Researcher: How can a small helical protein grip a site that mixes positive charges, exposed backbone and aromatic rings? The target is a GNAT family N-acetyltransferase from Alphaproteobacteria, and the binder has 82 residues.

Target: MDHPEARPATTADLPEVHALIESAYRGDTAKAGWTHEADLLEGPRTSLEALEAILGNPDELLLLFRDGSAIIGCVHLTRLSATSAYFGLLTVQPGRQSGGLGKHIIATAEREAMRRFGARTMELSVVSQRPELIAYYTRRGYIETGDMKPFPIPLDPPFFLAVMRKPLENTI

Starting binder: MSLSPFEENFVVFALVKRNPKAAKTKIVQEYARERGIDANNPNQVLDALYDDMGDALAELYEAARKSPKLQKAVEEAEKELQ

The predicted pose of the binder on its target:
């Protein structure tokens, strides 16, 4: 698979990217074996209205990744300050083999945050109860800051989000 | 196998997370072989899982691990490790 280029979402893209996000987090593939046995997921992962709001906000960017005409991935970038950015909603089309798409999306998000926002640091939040995911981002150069945020869904025992941060450098 | 590729990823994730012998199971061996990675290196397997699934892996795992279908698949794979 060739290296897909990032493209900012347009209004015309939103129905397809919404469907991608819902399929990855709530959708047909995730539900095929779970729908009647585990009604554990609450509501949609996002809405068309939320995605439209991203497009209308000059401090936010929804990047899309395509294979031909199909959207196969996305990531949401937010400018936090003149020198820092954040990414989340890293989405990969459900499937058997992505060819390392998650890693590519992260690297692209870092370059685009530098190019478009002037960012010199990238931040993300990781469920602290998932040490494997923390280790994943550590291998990508992210460092835990020691800051914690409450997880947005109340769980028992409660989950938290560990804040991680990476200095961005011009590699081009 | 009756599992979708998406379901197989959660079974691999569950095995690697909780069983030091996960690499000996057929499902982890096949996952690693298809991607050209070392099944005996859990960091390579975990990296591939996150690359294939993005943020959905962490967000869905609690629901996935409660699925009777996926629980049975993990248990069957663990029987290989007797």
């Amino acid at each position: 698979m060739d290296h897909p280029e990032a493209r900012p979402a347009t209004t015309a893209d939103l129905p397809e990217v919404h469907a991608l996000i819902e399929s990855a987090y709530r959708g047909d593939t995730a539900k095929a074996g779970w729908t009647h046995e585990a009604d554990l997921l609450e509501g949609p992962r996002t809405s068309l209205e939320a995605l439209e709001a991203i497009l209308g906000n000059p401090d936010e960017l929804l990047l899309l990744f395509r294979d031909g005409s199909a959207i196969i991935g996305c990531v949401h970038l937010t400018r936090l300050s003149a020198t820092s950015a954040y990414f989340g909603l890293l989405t990969v089309q459900p499937g058997r083999q992505s060819g390392g798409l998650g890693k590519h999306i992260i690297a692209t998000a870092e370059r685009e945050a530098m190019r478009r926002f002037g960012a010199r640091t990238m931040e993300l939040s990781v469920v602290s109860q998932r040490p494997e995911l923390i280790a994943y981002y550590t291998r990508r150069g992210y460092i835990e800051t020691g800051d914690m945020k409450p997880f947005p869904i109340p769980l028992d025992p409660p989950f938290f989000l560990a804040v991680m941060r990476k200095p961005l450098e011009n590699t081009i | 196998m009756s599992l979708s590729p998406f379901e197989e990823n959660f079974v691999v994730f569950a095995l690697v997370k909780r069983n030091p012998k996960a690499a000996k199971t057929k499902i982890v061996q096949e996952y690693a072989r298809e991607r050209g990675i070392d099944a005996n290196n859990p960091n390579q397997v975990l990296d591939a899982l996150y690359d294939d699934m993005g943020d959905a892996l962490a967000e869905l795992y609690e629901a996935a691990r409660k699925s009777p279908k996926l629980q049975k698949a993990v248990e069957e794979a663990e029987k290989e490790l007797q």

Modeller: Polar groups that give up water need new partners, while rings need close packing. The structures and binding effects we discuss are all computed, not measured.

Researcher: Binder Lys17, in helix 1, forms a salt bridge with target Glu132. Would ordering K17Y give me a better binder?

Modeller: No, a much worse one is predicted, with no reliable bound arrangement. Tyrosine removes the positive charge and adds a bulky ring, either of which could be responsible.

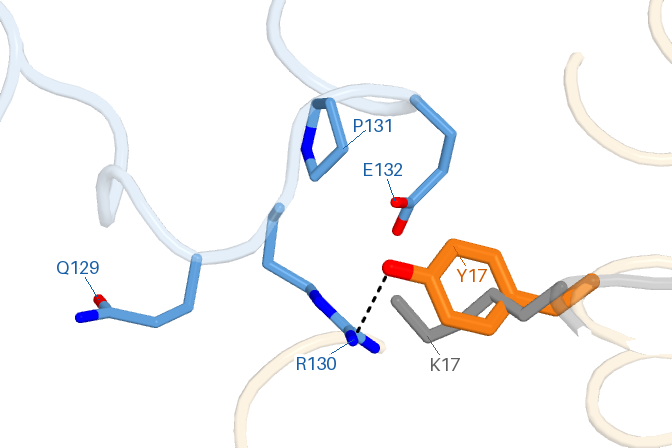
K17Y near target Glu132, with the old side chain gray, the new one orange and target residues blue. Throughout, dashed lines are the polar contacts of just the one model drawn; the discussion ignores those that don't recur across predictions.

Researcher: Asp52, in binder helix 3, hydrogen-bonds to target Ser98 and its backbone. Would you expect D52E to loosen the hold?

Modeller: Yes, it loosens in the prediction. The longer side chain only grazes that loop, and binder Asp55 loses hydrogen bonds to the target backbone. The extra reach may fit poorly in this setting.

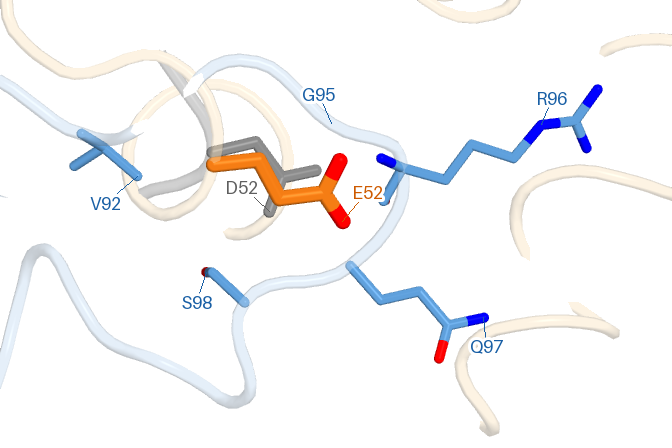
D52E beside target Gln97 and Ser98.

Researcher: Leu57, in binder helix 4, has no consistent target contact. If I introduce L57F, does binding go down?

Modeller: No, predicted binding holds about steady. Phenylalanine finds no lasting partner either, so the starting sequence remains the working design.

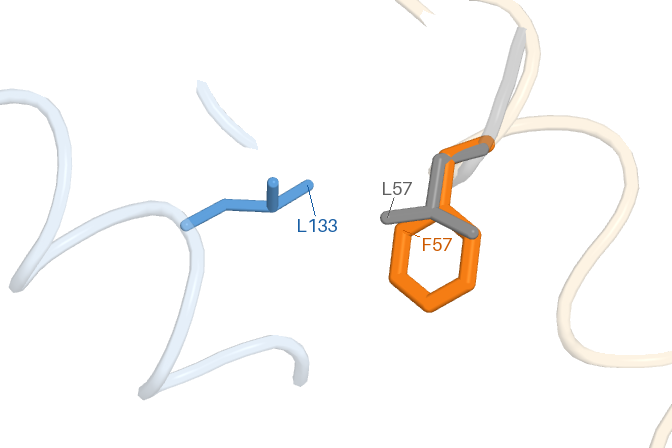
L57F with target Leu133.

Researcher: Binder Leu46 rests against target Glu132, and binder Ala64 against target Trp34. How would you describe the impact of L46V with A64M?

Modeller: Negative, most likely, going by the model. Both keep their partners, but contacts slip elsewhere, including binder Lys17's packing with target Glu132. Neither change can be singled out.

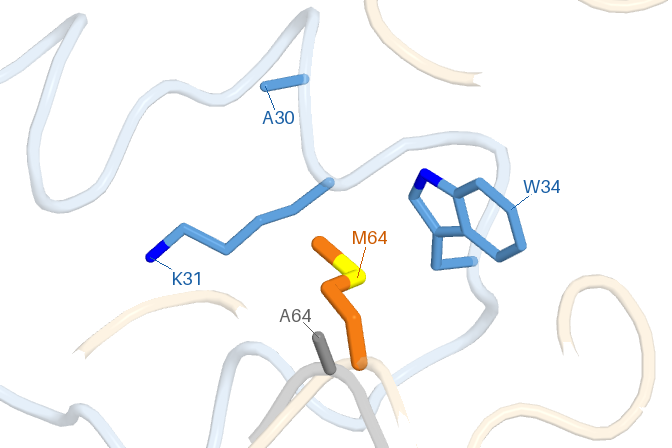
A64M beside target Trp34.

Researcher: Binder Ala58, in helix 4, only brushes target Arg130 and Leu133. Would A58E be a gain or a loss together with D52E, which replaces the aspartate bonded to target Ser98?

Modeller: A predicted gain, and this variant becomes the working design. Binder Glu52 lies against target Gln97. Binder Glu58 packs against both its neighbours and forms a salt bridge with target Arg130, despite the like charge of target Glu132 nearby. Since D52E alone fares worse, A58E probably drives the gain, though the two may cooperate.

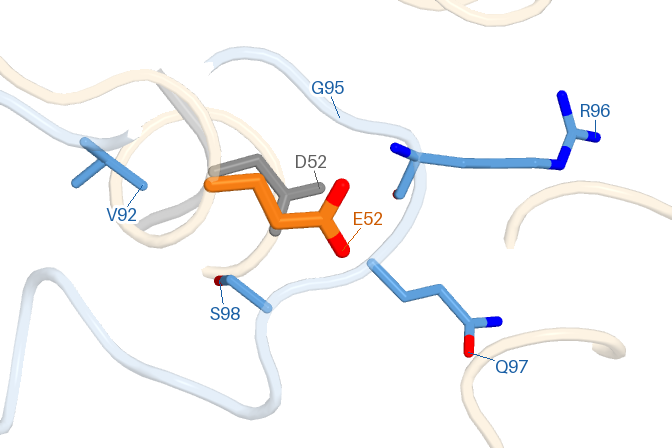
D52E, one of the paired changes, beside target Gln97 and Ser98.

Researcher: Binder Asp51 hydrogen-bonds to target Tyr136 and the backbone of Gly102 and Lys103, and pairs with the Lys103 charge. Binder Ala56 touches target Tyr25. Would ordering D51L with A56V give me a better binder?

Modeller: No, a far worse one is expected, and no convincing pose emerges. Leucine cannot supply the aspartate's side-chain bonds, though valine might also crowd the target.

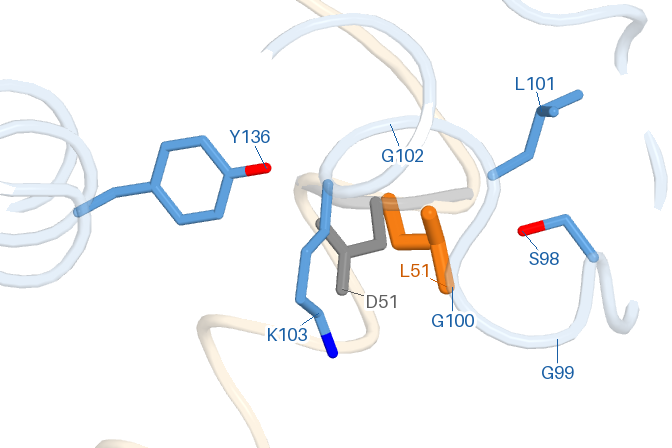
D51L overlaid on the working design's pose, near target Gly102, Lys103 and Tyr136.

Researcher: Asn43, in binder helix 3, hydrogen-bonds to target Arg139. Would you expect N43D to loosen the hold?

Modeller: No, the modelled hold tightens, so N43D joins the working design. Aspartate makes a salt bridge with that arginine, apparently adding charge attraction with almost no difference in shape.

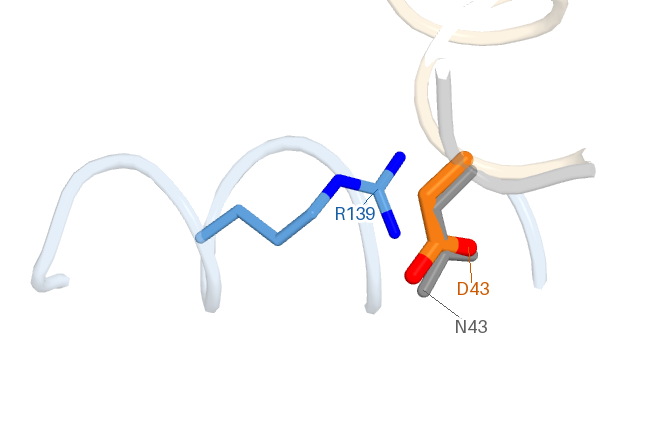
N43D beside target Arg139.

Researcher: Back to binder Asp51, with its bonds to target Gly102, Lys103 and Tyr136. If I introduce D51Y, does binding go down?

Modeller: Yes, predicted binding drops sharply, leaving no dependable pose. This change is isolated, and it suggests that the glycine-rich turn needs a small, negative hydrogen-bond acceptor.

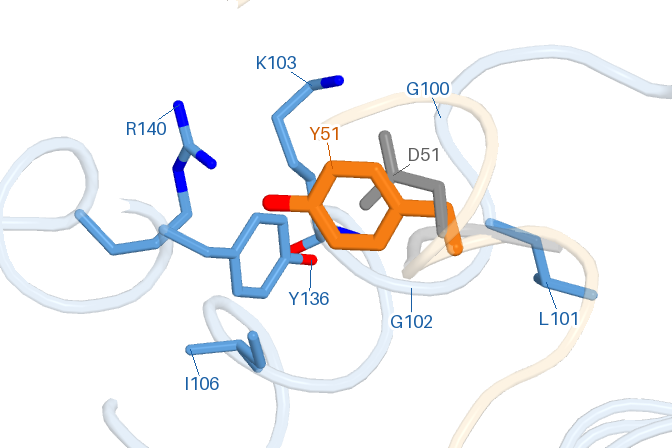
D51Y overlaid on the working design's pose, near target Gly102, Lys103 and Tyr136.

Researcher: Gly54, in the loop between binder helices 3 and 4, skims target Leu90 and Val92. What is the impact of G54V?

Modeller: Strongly negative, most likely, as the model cannot place the binder with confidence. Valine may lack room, or resist a backbone shape that glycine adopts easily.

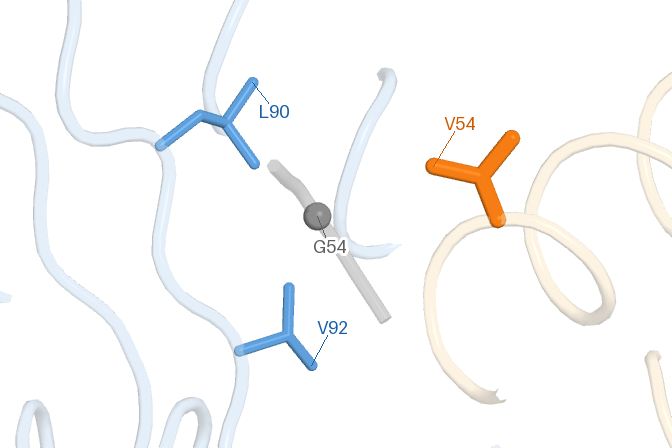
G54V overlaid on the working design's pose, near target Leu90 and Val92.

Researcher: Binder Glu52 touches target Gln97. Binder Glu59 packs against target Tyr25 and forms salt bridges with Arg26 and Arg45. Would E52D with E59G be a gain or a loss?

Modeller: A large predicted loss. Aspartate regains the hydrogen bonds to target Ser98, but glycine gives up both bridges and the ring contact, and may weaken helix 4. I suspect E59G, although this pair cannot establish that.

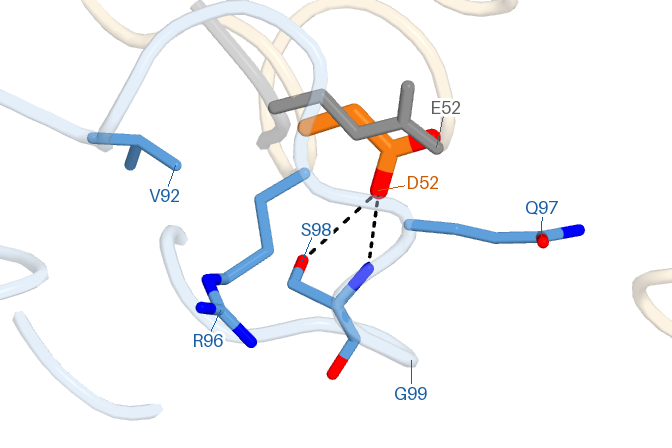
E52D beside target Gln97 and Ser98.

Researcher: Binder Phe6 lies against target Asp28 and Trp34, and binder Lys17 pairs with target Glu132. Would ordering F6S with K17R give me a better binder?

Modeller: No, it is computed to be much worse. Arginine keeps the salt bridge, while serine hydrogen-bonds to target Asp28 but leaves Trp34. Lost aromatic packing is a plausible cause, but the changes are not separated.

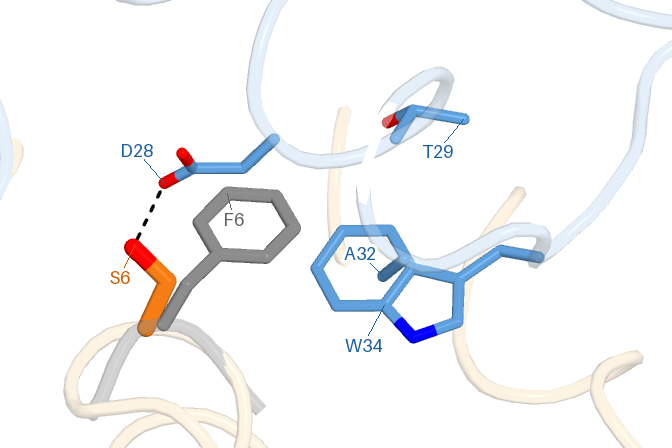
F6S near target Asp28 and Trp34.

Researcher: Would you expect E52Q, replacing the binder glutamate against target Gln97, to loosen the hold?

Modeller: Yes, it is predicted to loosen. Glutamine hardly reaches the loop, and binder Asp51 loses its salt bridge with target Lys103. Charge may help seat this segment, although Glu52 has no salt bridge of its own.

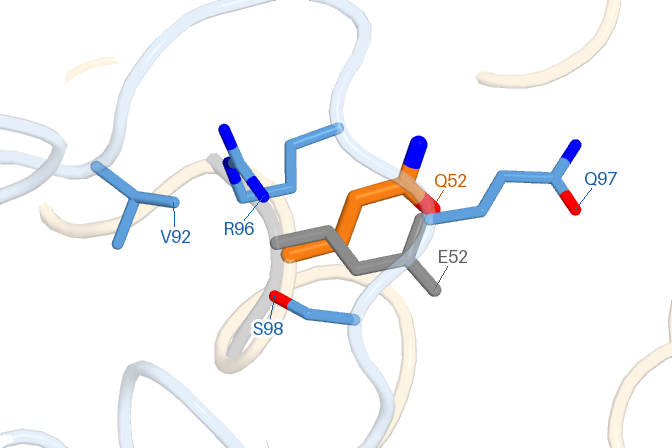
E52Q near target Arg96 and Gln97.

Researcher: Asp55, in binder helix 4, contacts target Tyr25 and hydrogen-bonds to the backbone of Leu89 and Leu90. If I introduce D55G, does binding go down?

Modeller: Yes, it drops steeply in the prediction, and no credible pose remains. Glycine has no side chain to meet that exposed backbone, so an anchor is probably lost.

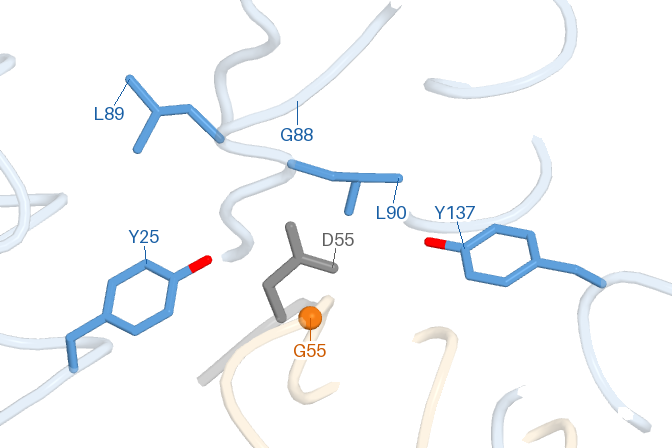
D55G near target Tyr25, Leu89 and Leu90.

Researcher: Binder Asp43 has its salt bridge with target Arg139. How would you describe the impact of D43E?

Modeller: Negative, most likely, in the model. The bridge survives, and binder Leu60 loses touch with target Leu41. The local contacts don't explain the decline, though a longer side chain may cost more to immobilize.

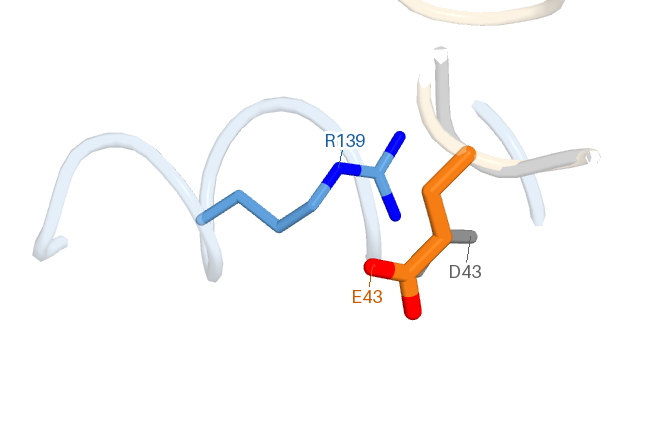
D43E beside target Arg139.

Researcher: Would E59L, replacing the binder glutamate that meets target Tyr25, Arg26 and Arg45, be a gain or a loss?

Modeller: A large loss is predicted. Leucine touches target Tyr25 and Glu42 but cannot pair with the arginines. Like the glycine variant, this suggests that charge matters here.

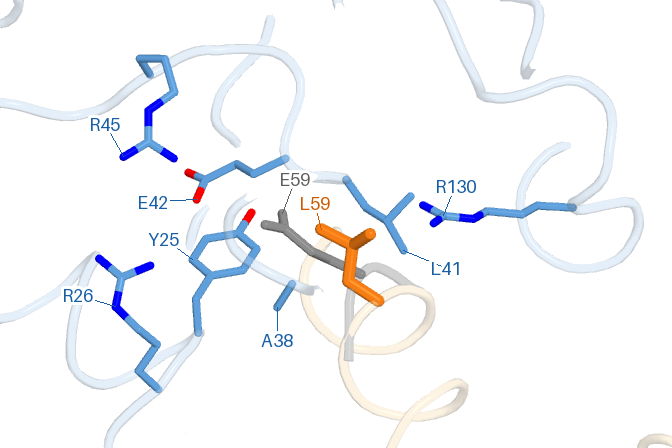
E59L among target Tyr25, Arg26, Glu42 and Arg45.

Researcher: Which design comes out best overall?

Modeller: The one carrying N43D, D52E and A58E, predicted to bind far better than the start, with a confidently modelled interface.

Final binder: MSLSPFEENFVVFALVKRNPKAAKTKIVQEYARERGIDANNPDQVLDALYDEMGDALEELYEAARKSPKLQKAVEEAEKELQ

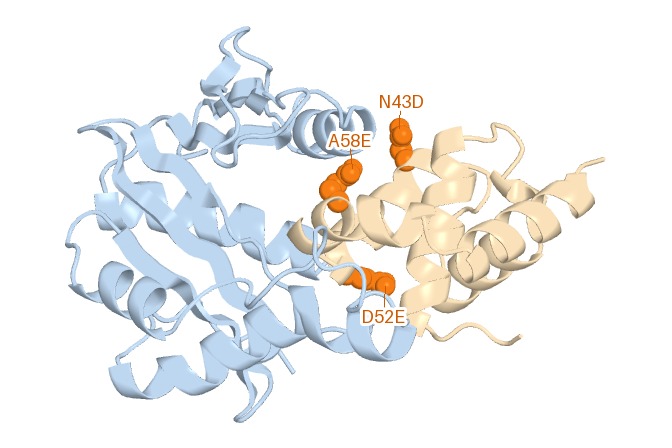
The final complex, with the target pale blue, the binder pale orange and side chains that differ from the start as orange spheres.

Researcher: So what does this target want?

Modeller: The predictions favor well-placed acids on binder helices 3 and 4. Asp51 and Asp55 meet exposed target backbone, while Asp43, Asp47, Glu58 and Glu59 face target arginines. Length matters, with aspartate preferred over glutamate at binder position 43. Glu52 beats glutamine, but outperforms the starting aspartate design only alongside Glu58.

They also favor keeping binder Lys17 opposite target Glu132, Gly54 in the loop, and hydrophobic cover over target Trp34, including binder Phe6 and Phe10, though that cover is never tested alone. Avoid bulk at binder position 54, and avoid trading the charged anchors for hydrophobic residues or glycine.